The target was the 16S rRNA processing protein RimM from Caldisericota: MSVLHLKQNVIVKVIVTEKFKEDFKRELSRQLEAAEGKARELKSSLARLVIESAGIQNPTYVESLKARIEEERMLQEAIASDLREKIKEVESLTPDSIYPYTVIEGLVDVDVGDNLFKKIAGVEVLIKDGVVIEIKEGT

The starting design was a minibinder of 67 residues: MSEYEREYAALSEKQQRKFEVFRRLYYRARGLDPDDASDEDDLHVLREFLKQPAGNFYAYFRRYFFA

The two are predicted to dock like this:
């Protein structure tokens, strides 16, 4: 008997606690450090490319490479800027409020007789400090 | 005006900036060139972005940042 193995969205909501704020800020800070580090590496790479190409007629591929490096650097700076804003937002979250934290992919089995669209509509999970408190189906 | 353009224009400027970051990450994670995307491709990506609660899309990409 064949069963369809499909994906569904799992919306994760959290009750805001001091532990949650601490953990989420730590995660965001790690991502911020990675983006800042990558931006610094790309800035250095661009500077080296500019110096190493200084005596060369400006060939199209060198110009394209410089543009790609700068575009990636700008992306990393934009990521960092957004992460700094998110960290401040997390610091200001109201204790005991419900925060729509993330969405993850879950699996759902669809068999003959099921309503396909109801099954794939997804679920909502409320957690407090990692512990599942409530699961709502059909969002 | 395409459905994508209409939905993009409805975003606040802050959301547009966040979406531009998300969009580049989305295509890059899949080995695709953002410059080759059609409006239909971008509409799909925009709708994925809008699923991320409170604009918290960095959890969505955590694996791709540190892999």
């Amino acid at each position: 008997m064949s069963v369809l193995h499909l994906k569904q969205n799992v919306i994760v909501k959290v009750i805001v606690t001091e532990k949650f704020k601490e953990d989420f800020k730590r995660e965001l800070s790690r991502q911020l450090e990675a983006a800042e580090g990558k931006a610094r590496e790309l800035k250095s790479s661009l500077a080296r490319l500019v110096i190493e190409s200084a005596g060369i007629q400006n060939p199209t591929y060198v110009e394209s490479l410089k543009a790609r490096i700068e575009e990636e650097r700008m992306l990393q700076e934009a990521i960092a800027s957004d992460l700094r804003e998110k960290i401040k937002e997390v610091e200001s979250l109201t204790p005991d409020s419900i925060y729509p934290y993330t969405v993850i992919e879950g699996l759902v089995d669809v068999d003959v007789g099921d309503n396909l669209f109801k099954k794939i509509a997804g679920v909502e999970v409320l957690i407090k400090d990692g512990v599942v408190i409530e699961i709502k189906e059909g969002t | 005006m395409s459905e994508y353009e209409r939905e993009y224009a409805a975003l606040s400027e802050k959301q547009q900036r966040k979406f531009e970051v998300f969009r580049r990450l989305y295509y890059r994670a899949r080995g695709l060139d953002p410059d080759d995307a059609s409006d239909e491709d971008d509409l799909h990506v925009l709708r994925e972005f809008l699923k991320q609660p409170a604009g918290n899309f960095y959890a969505y990409f955590r694996r791709y940042f540190f892999a």

The site combined a helical surface with a stretch of strand. The target's helices offered hydrophobic L75, I79 and L83 among acidic E27, E72, D82 and E89, while its strand presented Y99 through V103. The starting binder met the helices with its own helices 2 and 4, and reached the strand with P53, in a loop, and nearby N56. All structures and outcomes here were computed, with no affinity measured.

The first variant combined P to E at position 53, Y to H at position 58 and A to D at position 59, and came out far behind the start in the prediction. Binder P53 had rested against target P100 and T102, while A59 only grazed T102. Binder Y58 had packed against target I79, D82 and L83 and hydrogen-bonded to D82. The variant could not be placed reliably. Making nonpolar contacts more polar was a plausible cause, but no single mutation could be blamed.

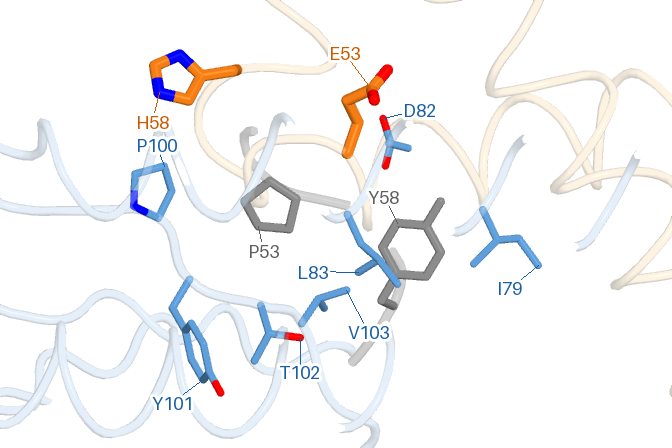
Y to H at position 58 and P to E at position 53, overlaid on the earlier pose near target I79, D82, P100 and T102, with old side chains gray, new ones orange and target residues blue. Only one of the repeated predictions is pictured each time, with dashes for its possible hydrogen bonds; the text follows the consensus of the predictions, so the two can differ.

Changing R to F at position 24 was expected to hurt badly. The arginine, on binder helix 2, had lain against target L75, and with phenylalanine no dependable binding mode emerged. Although a leucine contact might seem to invite a hydrophobic partner, target E71 and E72 were nearby, so a flexible chain with a positive tip may have suited this spot better.

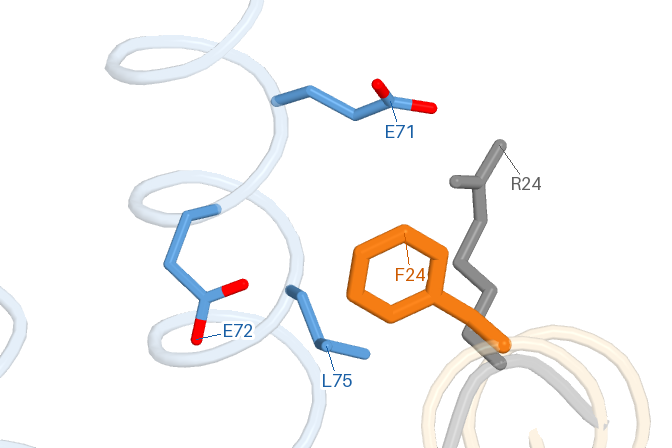
R to F at position 24, overlaid on the earlier pose beside target E71, E72 and L75.

V to I at position 21, also on helix 2, came out ahead in the prediction and became the running best. Valine had touched target L75 and I79, whereas isoleucine touched A78, I79 and D82. Its extra carbon probably filled the space along the target helix more fully while preserving a branched, hydrophobic shape.

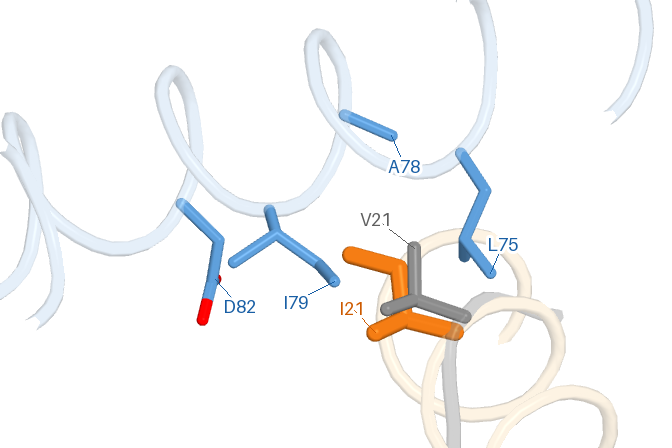
V to I at position 21, with target L75, A78, I79 and D82.

Together, K to R at position 18, F to L at position 57 and Y to K at position 60 were expected to help, and all were carried forward. On helix 2, binder R18 kept the lysine's salt bridge to target D82 and added one to E89, as arginine's broad charged group can do. On helix 4, binder L57 and K60 made no lasting target contact. Elsewhere, binder K14 paired with target E89, and binder A54 gained a backbone hydrogen bond with target P100. The arginine was a plausible contributor, but was not tested alone.

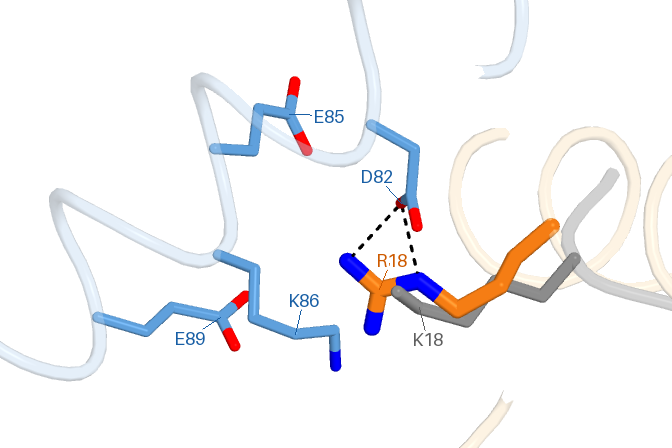
K to R at position 18, with target D82, E85, K86 and E89.

With A to W at position 67, the prediction was essentially unchanged, and alanine stayed. Neither residue at the binder's C terminus held a steady contact with the target, so the large ring apparently had nothing to add.

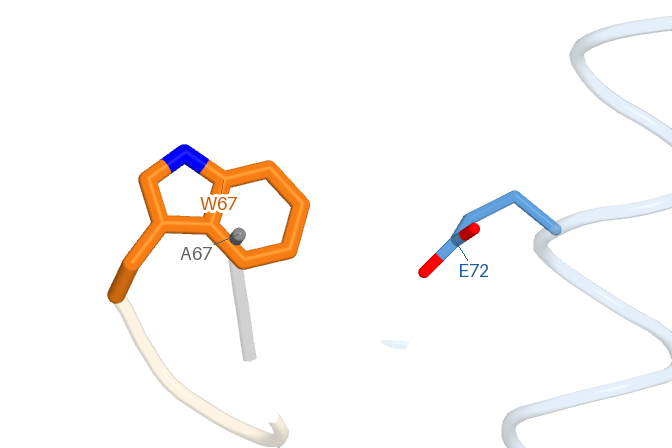
A to W at position 67 near target E72, with the old binder overlaid on the new pose.

A variant with R to Y at position 24, P to Q at position 53 and A to D at position 67 fell far behind the running best in the prediction and had no trustworthy pose. Binder R24 had covered target L75, binder P53 had covered target P100, T102 and V103, and position 67 had been free. The result echoed the earlier aromatic at position 24, though the other mutations could also have contributed.

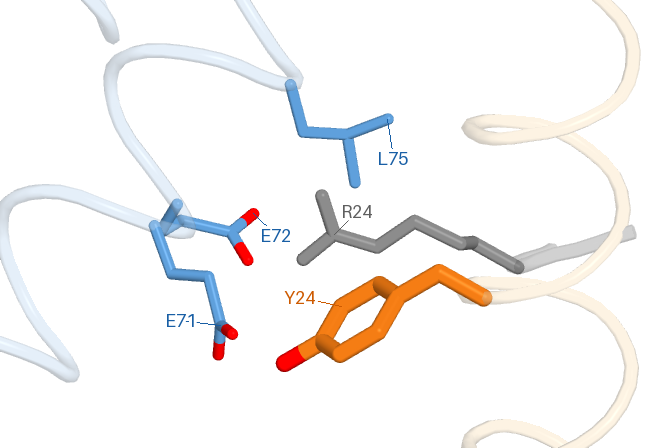
R to Y at position 24, overlaid on the earlier pose beside target E71, E72 and L75.

Pairing R to K at position 24 with N to G at position 56 was expected to hurt. Binder K24 still lay on target L75. On helix 4, glycine kept the backbone hydrogen bond with target Y101 but lost the asparagine's hydrogen bond and packing with T102. Glycine's flexibility may have loosened this segment, although its effect could not be separated from the lysine's.

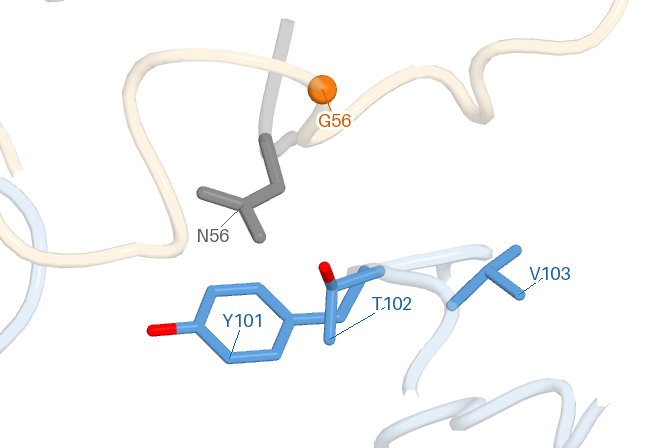
N to G at position 56, with target Y101, T102 and V103.

E to R at position 20 with N to F at position 56 came out ahead in the prediction, giving a new running best. Position 20 had no steady target contact before or after. Like glycine, binder F56 kept the backbone bond to target Y101 and gave up T102, which suggested that the asparagine's contacts there were dispensable. Binder G55 traded a hydrogen bond to target Y99 for a backbone pairing with Y101, which binder P53 now touched too. A better fit along the strand may explain the gain, but neither mutation could be credited alone.

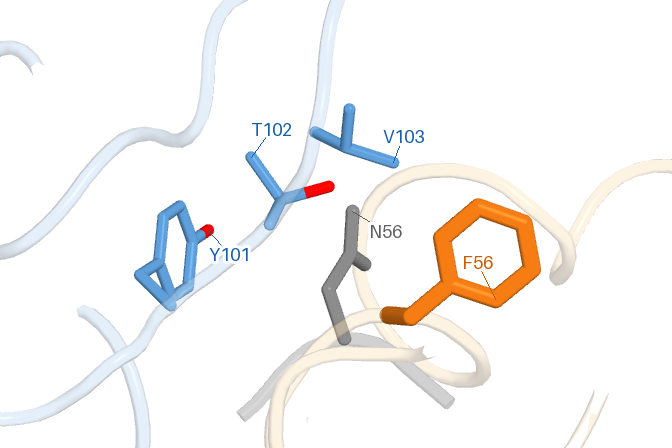
N to F at position 56, with target Y101, T102 and V103.

The loop mutations D to L at position 35 and Q to Y at position 52 were expected to hurt severely. Locally both looked attractive: leucine removed a negative charge near target E71, and tyrosine packed against target V103, which glutamine had only brushed. However, binder A54 and G55 lost their backbone hydrogen bonds with target P100, and A54 came away from target Y99. Those losses probably outweighed the local gains.

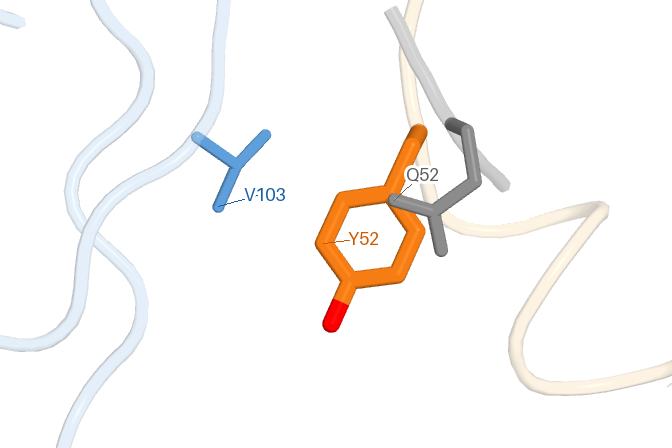
Q to Y at position 52, with target V103.

Combining P to D at position 53, F to K at position 66 and A to V at position 67 put the design far behind in the prediction, without a reliable placement. Binder P53 had spanned target P100 through V103, binder F66 had lain against target A34, A35, K38 and Q76, and binder A67 had skimmed target E72. Introducing charges at both packing sites may have been too costly.

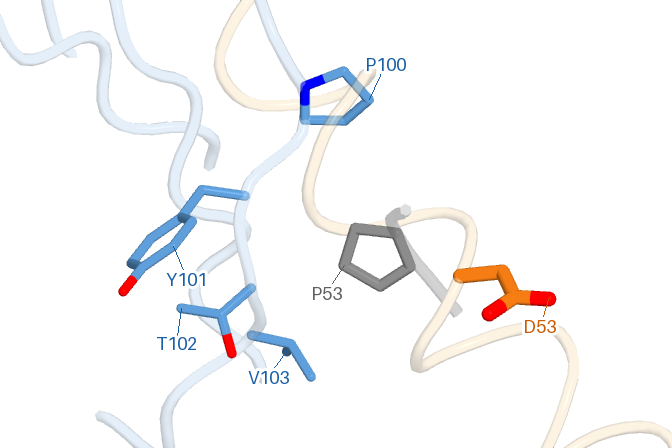
P to D at position 53, overlaid on the earlier pose against target P100 through V103.

R to K at position 18 with K to I at position 60 was expected to hurt greatly. Binder R18 had bridged target D82 and E89, while binder K60 by now touched target V103 and hydrogen-bonded to its backbone. No convincing complex was found. Lysine has less reach than arginine, and an isoleucine side chain cannot donate a hydrogen bond, so both parts of the site may have suffered.

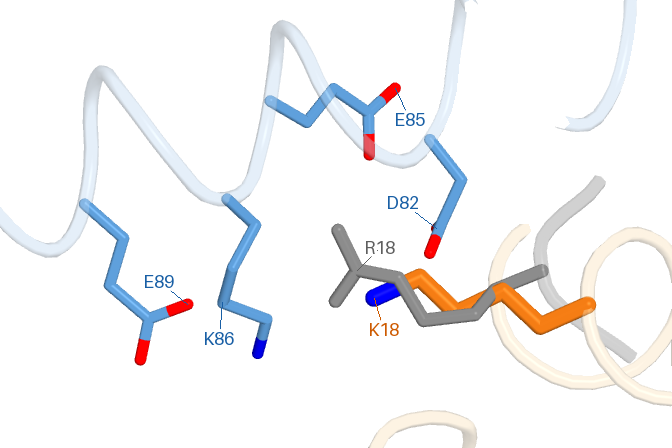
R to K at position 18, with target D82, E85, K86 and E89.

The variant carrying P to A at position 53 and F to Y at position 56 came out far behind in the prediction, its position on the target uncertain. Binder F56 had bonded to target Y101 through the backbone, which tyrosine could also do in principle. Alanine lacked the ring that had stiffened the loop and lain along the target strand. That was a likely cause, though the tyrosine's hydroxyl could not be excluded.

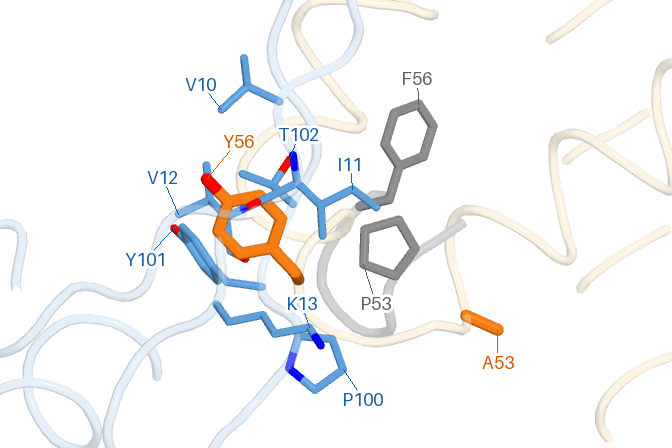
F to Y at position 56 and P to A at position 53, overlaid on the earlier pose near target I11, P100, Y101 and T102.

A to V at position 54 plus R to I at position 62 was expected to hurt. In the loop, binder V54 kept the alanine's contacts and added packing on target P100. On helix 4, position 62 exchanged a salt bridge with target E27 and contact with Q31 for packing on target F24, E27 and Y101. The binder shifted, and its G55 lost the backbone bond to target Y101. The added hydrophobic contact apparently did not compensate.

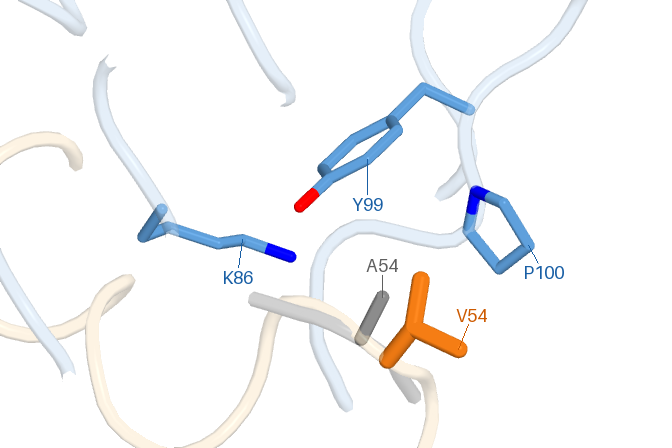
A to V at position 54, with target K86, Y99 and P100.

On its own, R to L at position 62 came out far behind in the prediction. The salt bridge to target E27 disappeared, and leucine settled against target Y101 and T102 as the binder shifted. Binder P53 left target V103, and the backbone bond of binder A54 moved from target P100 to Y101. In this sequence background, leucine seemed to draw the loop out of its alignment with the strand.

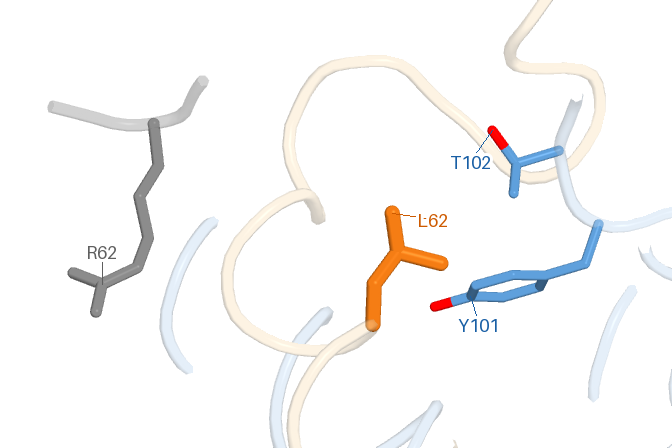
R to L at position 62 near target Y101 and T102, with the old binder overlaid on the new pose.

The single mutation A to K at position 54 was expected to hurt. Lysine kept the contacts with target Y99 and P100 and added a hydrogen bond from its backbone to target K86. However, binder P53, K60 and R62 lost packing on target Y101, V103 and Q31, respectively. Taken with the valine variant, this hinted that bulk at position 54 disturbed the surrounding fit.

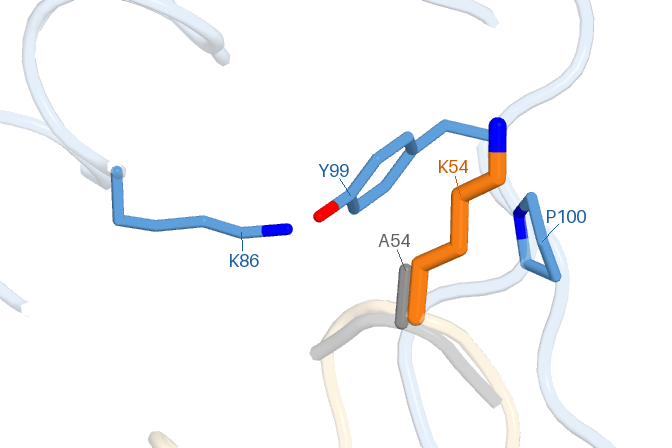
A to K at position 54, with target K86, Y99 and P100.

Making R to Y at both positions 18 and 62 left the design far behind in the prediction, with no credible pose. Binder R18 had paired with target D82 and E89, and binder R62 with target E27. Neutral tyrosines could not form those salt bridges, and their rings may have been hard to accommodate.

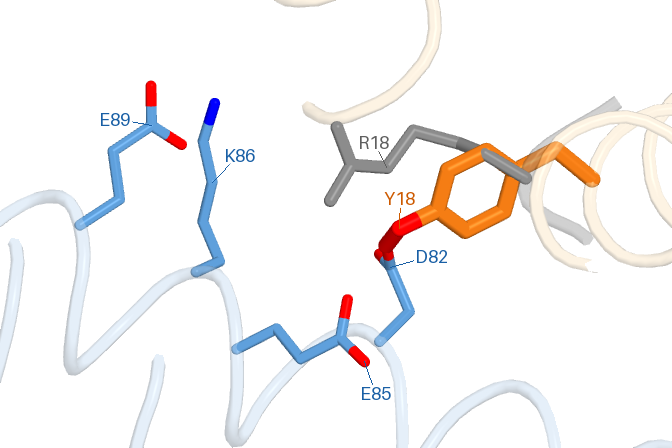
R to Y at position 18, with target D82, E85, K86 and E89.

P to Y at position 53, made alone, was expected to hurt substantially. Proline had lain along target P100 through V103, but the binder now took a different pose, with tyrosine against target I79 and D82 and hydrogen-bonded to D82. As with the other replacements here, the result suggested that a compact, rigid proline helped seat the loop on the strand.

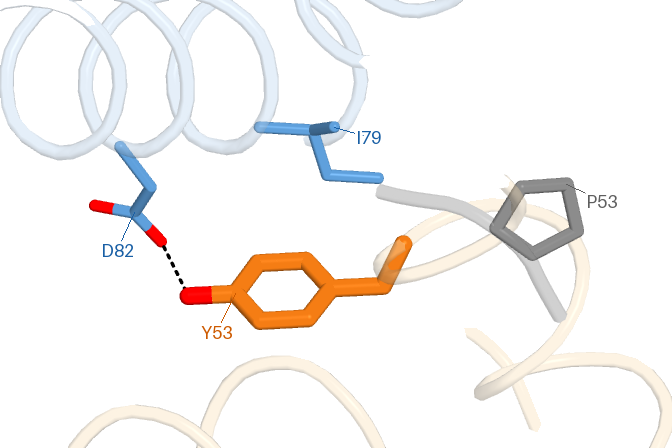
P to Y at position 53 near target I79 and D82, with the old binder overlaid on the new pose.

L to F at position 57 together with R to L at position 62 came out ahead in the prediction, and both were kept. The restored binder F57 only brushed target D82. Binder L62 gave up the salt bridge to target E27 and lightly touched Q31, I79 and L83. Binder I21 gained target L75 and binder F66 gained target R30 and Q31, although binder R18 lost its bridge to target E89. Because the same leucine had fared so poorly alongside L57, its effect evidently depended on position 57. Phenylalanine may have changed how helix 4 sat, but its slight direct contact did not explain the reversal.

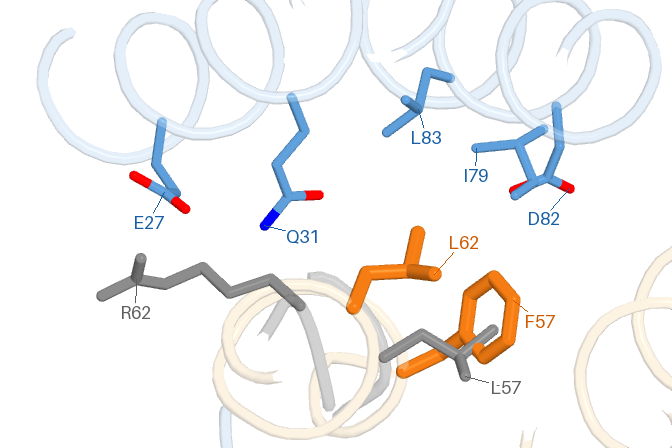
R to L at position 62 and L to F at position 57, with target E27, Q31, I79, D82 and L83.

That variant was the best overall, far ahead of the start in the prediction and with a confidently modelled interface. It differed from the start by carrying R18, R20, I21, F56, K60 and L62.

Its sequence was: MSEYEREYAALSEKQQRRFRIFRRLYYRARGLDPDDASDEDDLHVLREFLKQPAGFFYAKFLRYFFA

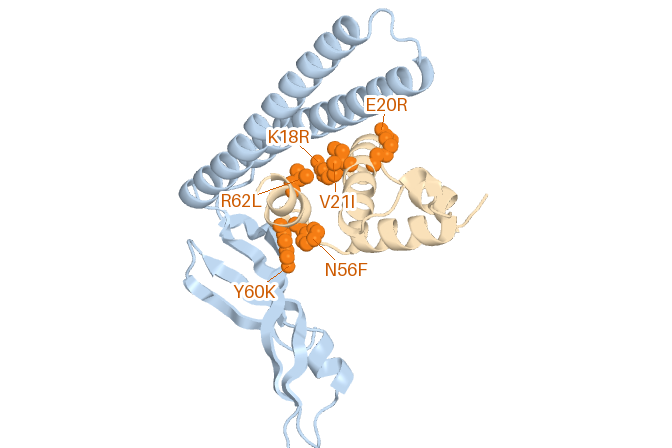
The whole final complex, with the target pale blue, the binder pale orange and side chains that differ from the start as orange spheres.

Along the target's helices, the predictions favored a hydrophobic center bordered by positive charge. Binder I21 covered target L75, A78 and I79, while binder K14, R17, R18 and R28 paired with target E89, E85, D82 and E72, respectively. Arginine was preferred at binder position 24, against target L75. Aromatic binder residues Y58 and F66 supplied broad packing, with Y58 also hydrogen-bonding to target D82, though neither was mutated alone.

Along the target's strand, the predictions favored proline at binder position 53, a small alanine at 54, backbone hydrogen bonds from 54 through 56 to target P100 and Y101, and a lysine at 60 reaching the backbone of target V103. At binder position 62, they favored arginine when 57 was leucine, and leucine only with phenylalanine at 57. They argued against aromatics at 24, replacing P53, and gaining side-chain contacts at the expense of the backbone pairing with the strand.